Student: The target is coenzyme PQQ synthesis protein D, from Pseudomonadota.

Its sequence is: MSEHFTTVHHTEGVRCRTEEEGNFLLYHPKTDQLHIVTSSGKAIFDQCDGKEIDEVVHLGGKLLLQESDHTEEVLRSSVLSFLQELNRRNLIEFG

The starting minibinder is: GNFFLNIAGLGSPPTPFVVKGPPLTEEQIRERDENLRRIREAFKSPELRRKLKRIGRLLRRIAEKFRDEYSPALVRGIEEAANFILNQ

In silico complex, binder last:
């Protein structure tokens, strides 16, 4: 199934704050939930506004490869799972 | 590398660290209970115990720093999570 022409966008209203030790806070005022992401998660999240899913997965895989012994295929799969989780938590929307 | 701050290390799929104060839906309760179980299990490892203590202290600082920015319910939820972790 060729489903990755879909674009991703930041959900309106989500606020981001930098915290110590490479952590970032994503606050969703409508759900009143705080999500804490690592620097890698933040870097991927930053790609998620106006790009196609496949492009984000590609860029994220490349980013992670610089700091991991895992294969690029495993890293891309991890990025895709992360995008699905961001969407489940209404931090990004698939367009 | 973990994308969300992960309580018990990498799972498949990763379990994000999400803080919300009461009231919780049934799904949120199940997620909380799973996270609490993972915290208890992680405390068996000295390395994970040290990481969790840092997370607990971070959560306490977040509650203090953003007390007037976040809702009172969220601040309570953050404090409860911090206390659970730090009192293990």
């Amino acid at each position: 199934m060729s489903e990755h022409f879909t674009t991703v966008h930041h959900t309106e209203g989500v606020r981001c704050r930098t915290e110590e030790e490479g952590n970032f806070l994503l606050y969703h005022p409508k759900t009143d939930q705080l999500h804490i992401v690592t620097s890698s998660g933040k870097a991927i999240f930053d790609q998620c506004d106006g790009k196609e899913i496949d492009e984000v997965v590609h860029l994220g895989g490349k980013l992670l490869l610089q700091e991991s012994d895992h294969t690029e295929e495993v890293l891309r799969s991890s990025v895709l799972s992360f995008l699905q989780e961001l969407n489940r938590r209404n931090l990004i929307e698939f367009g | 590398g973990n994308f969300f701050l992960n309580i018990a290390g990498l799972g498949s799929p990763p379990t994000p660290f999400v803080v919300k104060g009461p009231p919780l839906t049934e799904e949120q309760i199940r997620e909380r209970d799973e996270n609490l179980r993972r915290i208890r299990e992680a405390f068996k490892s000295p390395e994970l115990r040290r990481k969790l203590k840092r997370i607990g202290r971070l959560l306490r600082r977040i509650a203090e720093k953003f007390r007037d920015e976040y809702s009172p319910a969220l601040v309570r939820g953050i404090e409860e999570a911090a206390n659970f972790i730090l009192n293990q």

Tutor: Every structure and outcome here comes from computation, not from an assay.

Student: The first trial swaps F to I at position 3. Binder F3 makes backbone hydrogen bonds to target T38 and nestles among S40, G41, I44, L64, S78 and F82. Is that an improvement or a regression?

Tutor: Neither; predicted binding is on par, so the starting design stays. I3 has no lasting target contact, which suggests that the F3 contacts are dispensable.

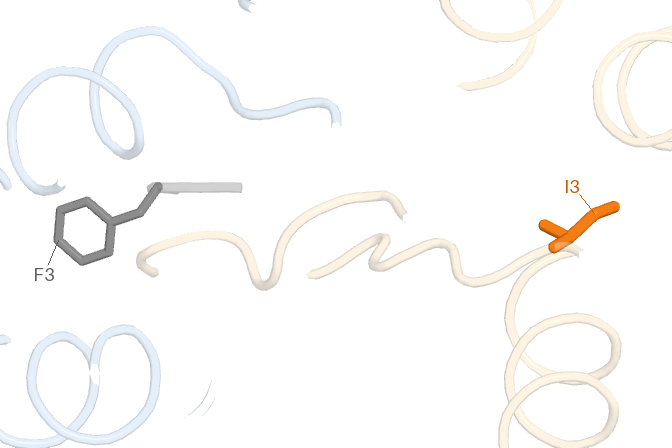
F to I at position 3, with the old binder overlaid on the new pose, the old side chain gray and the new orange; target residues, blue in close-ups, are too distant to appear. Dashes in these pictures mark polar contacts in a single prediction; some don't hold up in repeat predictions, and the text doesn't count them.

Student: Binder L74 rests against target Y27 and L34. Does L to Y at position 74 make a better binder?

Tutor: No, it is predicted to be far poorer, and L74 stays. The variant cannot be placed reliably on the target, so its contacts are unknown. Tyrosine may be too bulky or polar here.

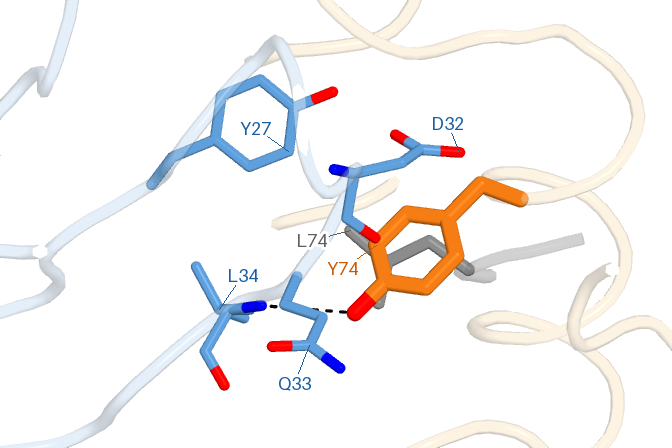
L to Y at position 74, with target Y27, D32, Q33 and L34.

Student: Binder P16, in a strand, touches target E85 and R89. How does P to W at position 16 affect complex formation?

Tutor: It is predicted to be strongly favoured, making this the best design so far. W16 lies against target V37, F82 and E85. Binder G11 and S12 now reach target H70, and S12 also hydrogen-bonds to target S78. Proline lacks a backbone NH and suits strands poorly, so its removal may matter more than the added ring.

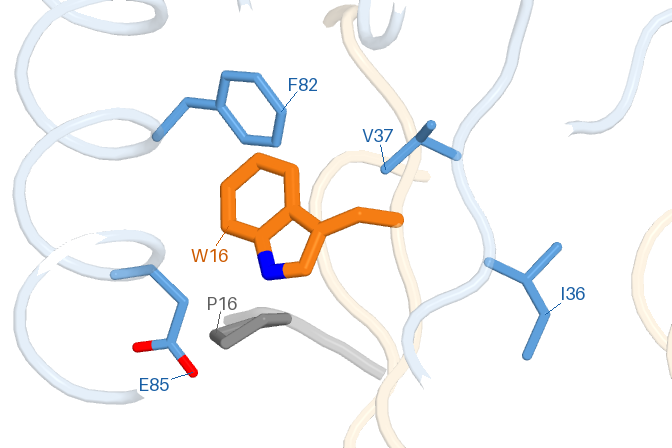
P to W at position 16, with the old binder overlaid on the new pose, beside target I36, V37, F82 and E85.

Student: Binder F17 meets target I36 through both backbone and side chain. Is the design improved by F to V at position 17?

Tutor: It appears so in the predictions, and the swap is kept alongside W16. V17 retains the backbone hydrogen bond, while binder W16 gains a hydrogen bond to target H35 and contact with L86 and R89. Valine favours strands and may help its neighbour settle.

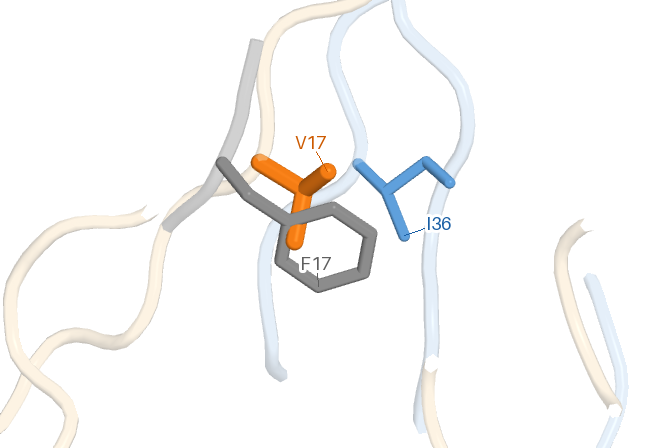
F to V at position 17, with target I36.

Student: Binder F66, on a helix, leans on target R17 and L25. Is F to Y at position 66 a step forward or back?

Tutor: Neither; it is predicted to match the best design so far, so F66 stays. Tyrosine keeps both contacts and hydrogen-bonds to target E19, perhaps merely replacing a bond to water.

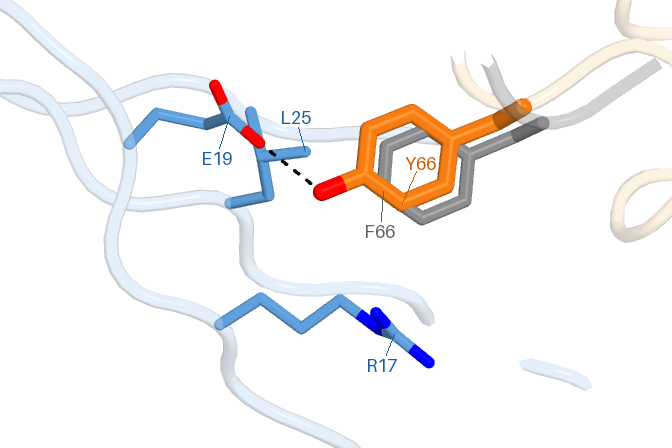
F to Y at position 66, with target R17, E19 and L25.

Student: On the same helix, I62 touches target L25 and I36. Is the version with I to Y at position 62 a better binder?

Tutor: No, their computed binding is similar, and I62 stays. Tyrosine also reaches target E19, but contacts elsewhere disappear, including binder I78 with target L34. Gains and losses may cancel.

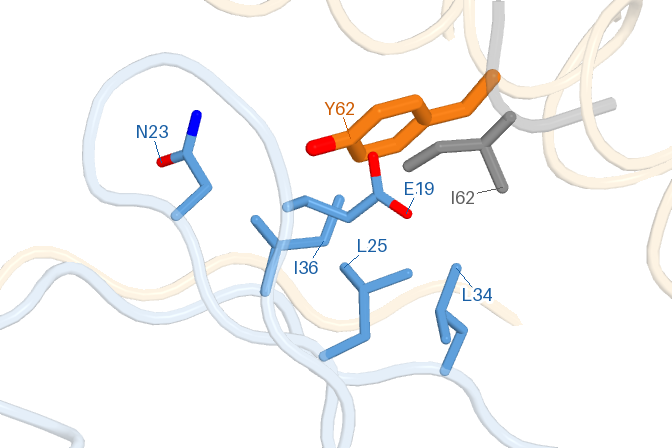
I to Y at position 62, with target E19, L25 and I36 among its neighbours.

Student: Binder T15, in a loop, only grazes target I36, V37 and T38. What does T to K at position 15 do to complex formation?

Tutor: It is predicted to have little effect, and is not kept. Lysine rests on target T38 but finds no salt bridge, so its charge probably adds little.

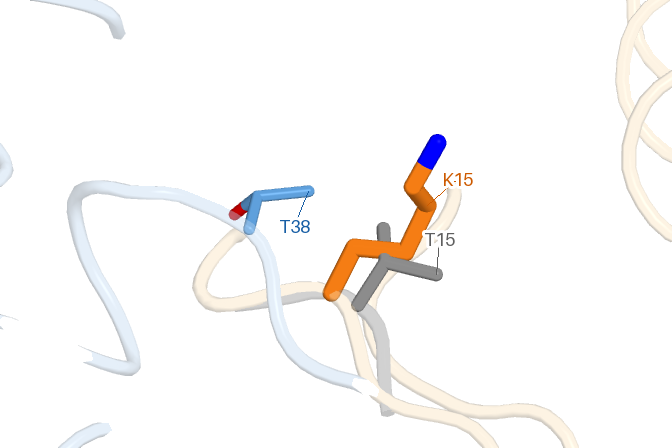
T to K at position 15, with target T38.

Student: Binder P14 sits against target G41, L64 and F82. Does P to N at position 14 help?

Tutor: It appears not; predicted binding holds level, and P14 stays. Asparagine hydrogen-bonds to the backbone of target G41, possibly offsetting the lost nonpolar contact.

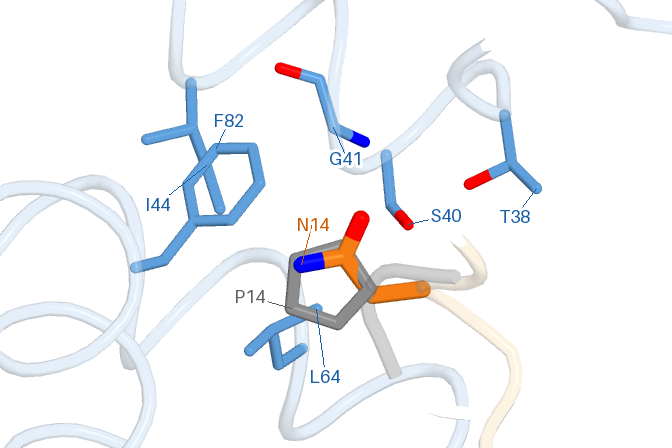
P to N at position 14, with target residues including G41, L64 and F82.

Student: Binder R54, on a helix, has no consistent target partner. Is R to N at position 54 an improvement or a regression?

Tutor: Neither, by prediction, so R54 stays. Asparagine finds no partner either, which probably explains the tie.

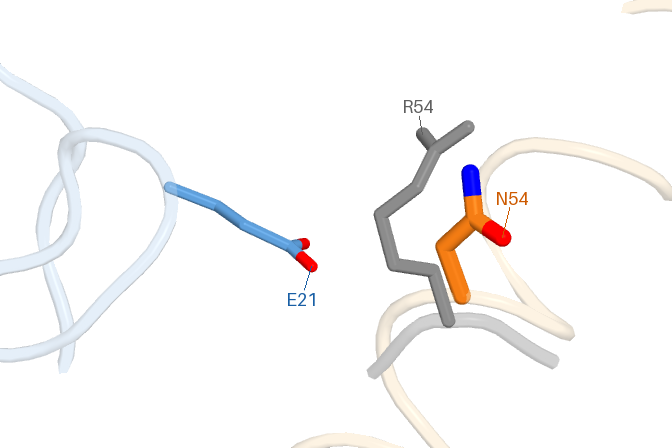
R to N at position 54, with target E21.

Student: Binder W16 hydrogen-bonds to target H35 and touches V37, F82, E85, L86 and R89. Does W to S at position 16 beat the best design so far?

Tutor: No, they are predicted to be on par, and the swap is not kept. Serine touches only target H35 and F82, while binder N6 gains a hydrogen bond to target E85. That such a small residue suffices suggests the earlier gain comes largely from removing proline.

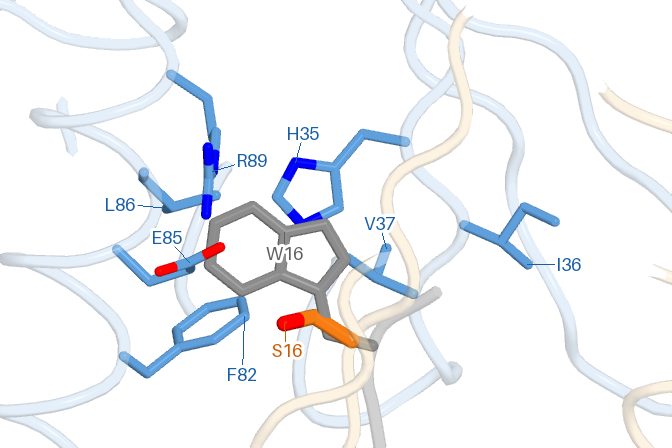
W to S at position 16, with target residues including H35, F82, E85 and L86.

Student: Binder E31, on the first helix, forms salt bridges with target R88 and R89. How does E to W at position 31 affect complex formation?

Tutor: It is predicted to be disfavoured, so E31 stays. Tryptophan lies against target R89, but both salt bridges are gone. A neutral ring seems a poor substitute for a negative charge beside two arginines.

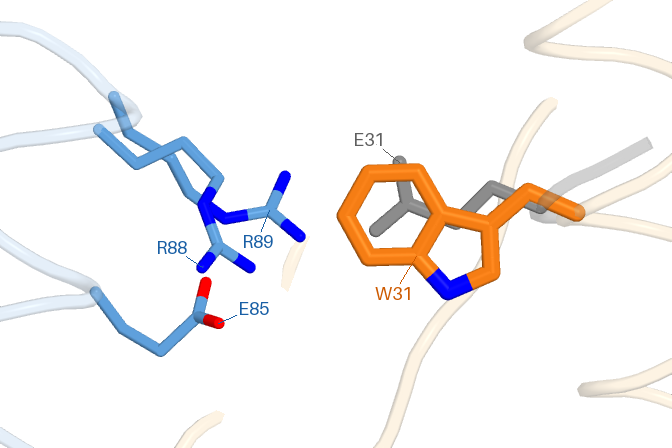
E to W at position 31, with target E85, R88 and R89.

Student: Binder K65 forms a salt bridge with target E19. Is the binder improved by K to Q at position 65?

Tutor: Apparently not; modelled binding hardly moves, and K65 stays. Glutamine only brushes target E19, so this bridge seems to contribute little.

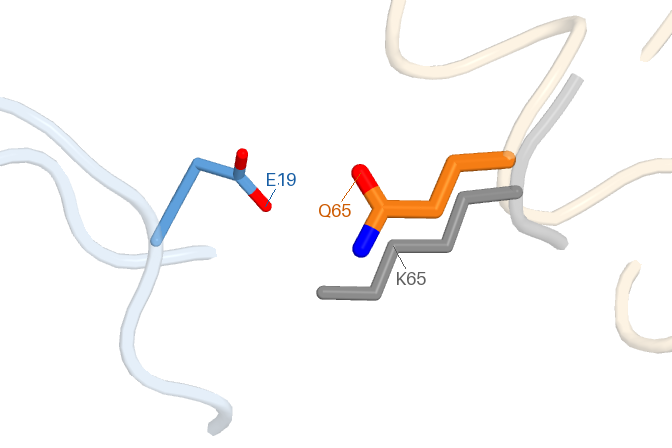
K to Q at position 65, with target E19.

Student: Binder E69 pairs its charge with target R17. Is E to D at position 69 a gain or a loss?

Tutor: Neither is predicted, and E69 stays. Aspartate keeps the salt bridge, so the shorter acid apparently reaches far enough.

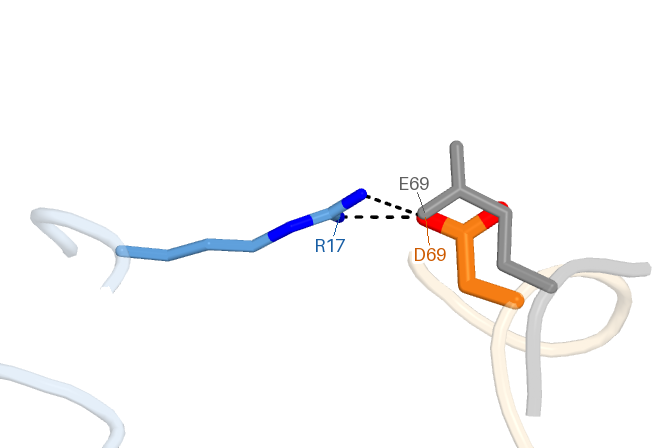
E to D at position 69, with target R17.

Student: Binder W16 spans target H35, V37, F82, E85, L86 and R89. Does W to L at position 16 give a better binder?

Tutor: Yes, it is predicted to bind better and becomes the best design so far. L16 touches target E85 and L86, binder A8 gains contact with target E85, and binder L58 with target I36. Leucine may offer nonpolar surface that serine lacks, without tryptophan's bulk or proline's backbone constraint.

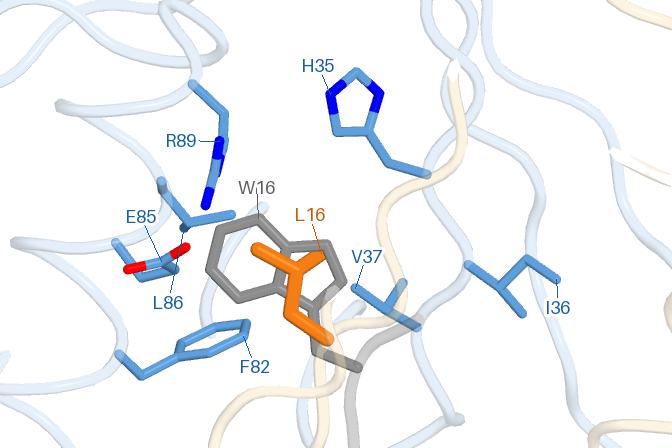
W to L at position 16, with target residues including H35, F82, E85 and L86.

Student: Binder T15 now skims target I36, V37, T38 and F82. What does T to L at position 15 mean for complex formation?

Tutor: It is predicted to be essentially unaffected, so T15 stays. Like lysine, leucine settles against target T38, a contact that seems to offer little.

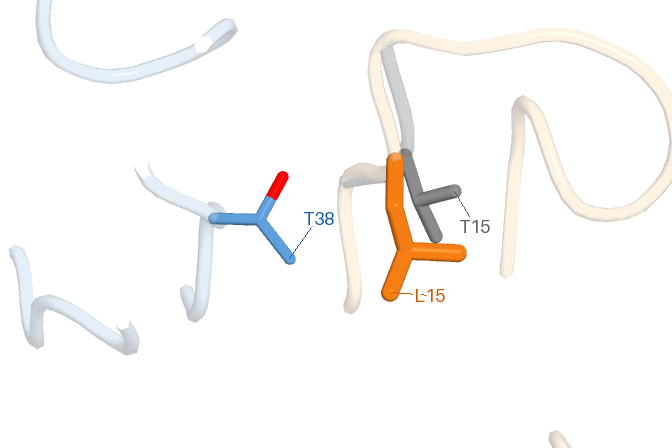
T to L at position 15, with target T38.

Student: Binder F66 still lies against target R17 and L25. Does F to W at position 66 improve things?

Tutor: It appears not; expected binding is much the same, and F66 stays. Tryptophan keeps those contacts and, like tyrosine, hydrogen-bonds to target E19. Any of these aromatic rings seems adequate.

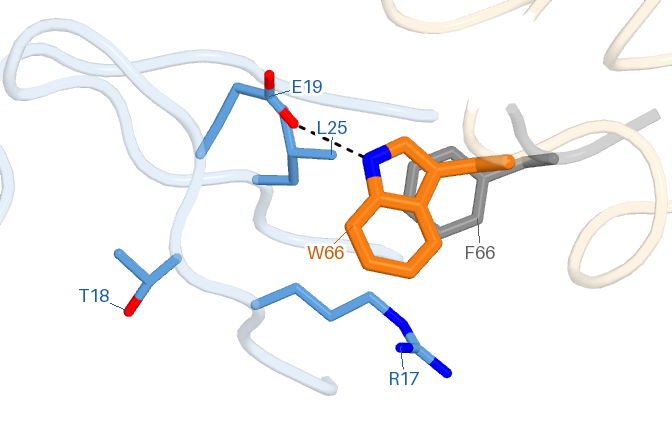
F to W at position 66, with target R17, T18, E19 and L25.

Student: Which design is best overall?

Tutor: The one carrying P to L at position 16 and F to V at position 17. It is predicted to bind far better than the start, with a confidently modelled interface.

Its sequence is: GNFFLNIAGLGSPPTLVVVKGPPLTEEQIRERDENLRRIREAFKSPELRRKLKRIGRLLRRIAEKFRDEYSPALVRGIEEAANFILNQ

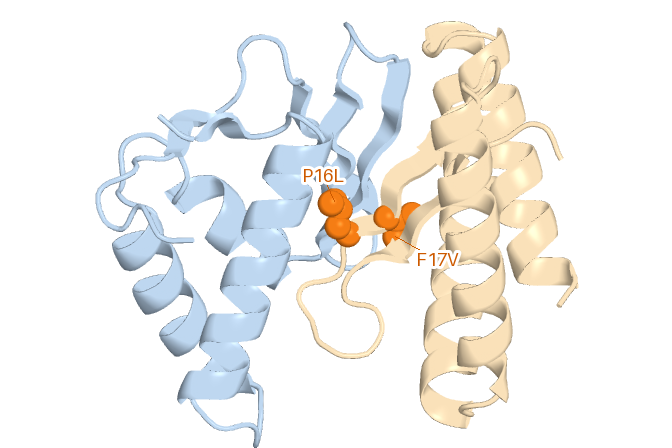
The final complex, with the target pale blue, the binder pale orange and side chains that differ from the start as orange spheres.

Student: What does this target want from a binder?

Tutor: The predictions favour a binder strand whose V17 and V19 pair backbones with target I36 and L34. Valine outdoes phenylalanine at position 17, and leucine is the best residue tried at position 16, facing target E85 and L86. They also favour an acid at binder position 31, opposite target R88 and R89, and leucine at position 74, against target Y27 and L34.

Binder I62 and F66 cover target L25 and tolerate the larger aromatics tried, though extra contacts there bring no predicted gain. The binder residues to avoid are proline at position 16, tryptophan at position 31 and tyrosine at position 74.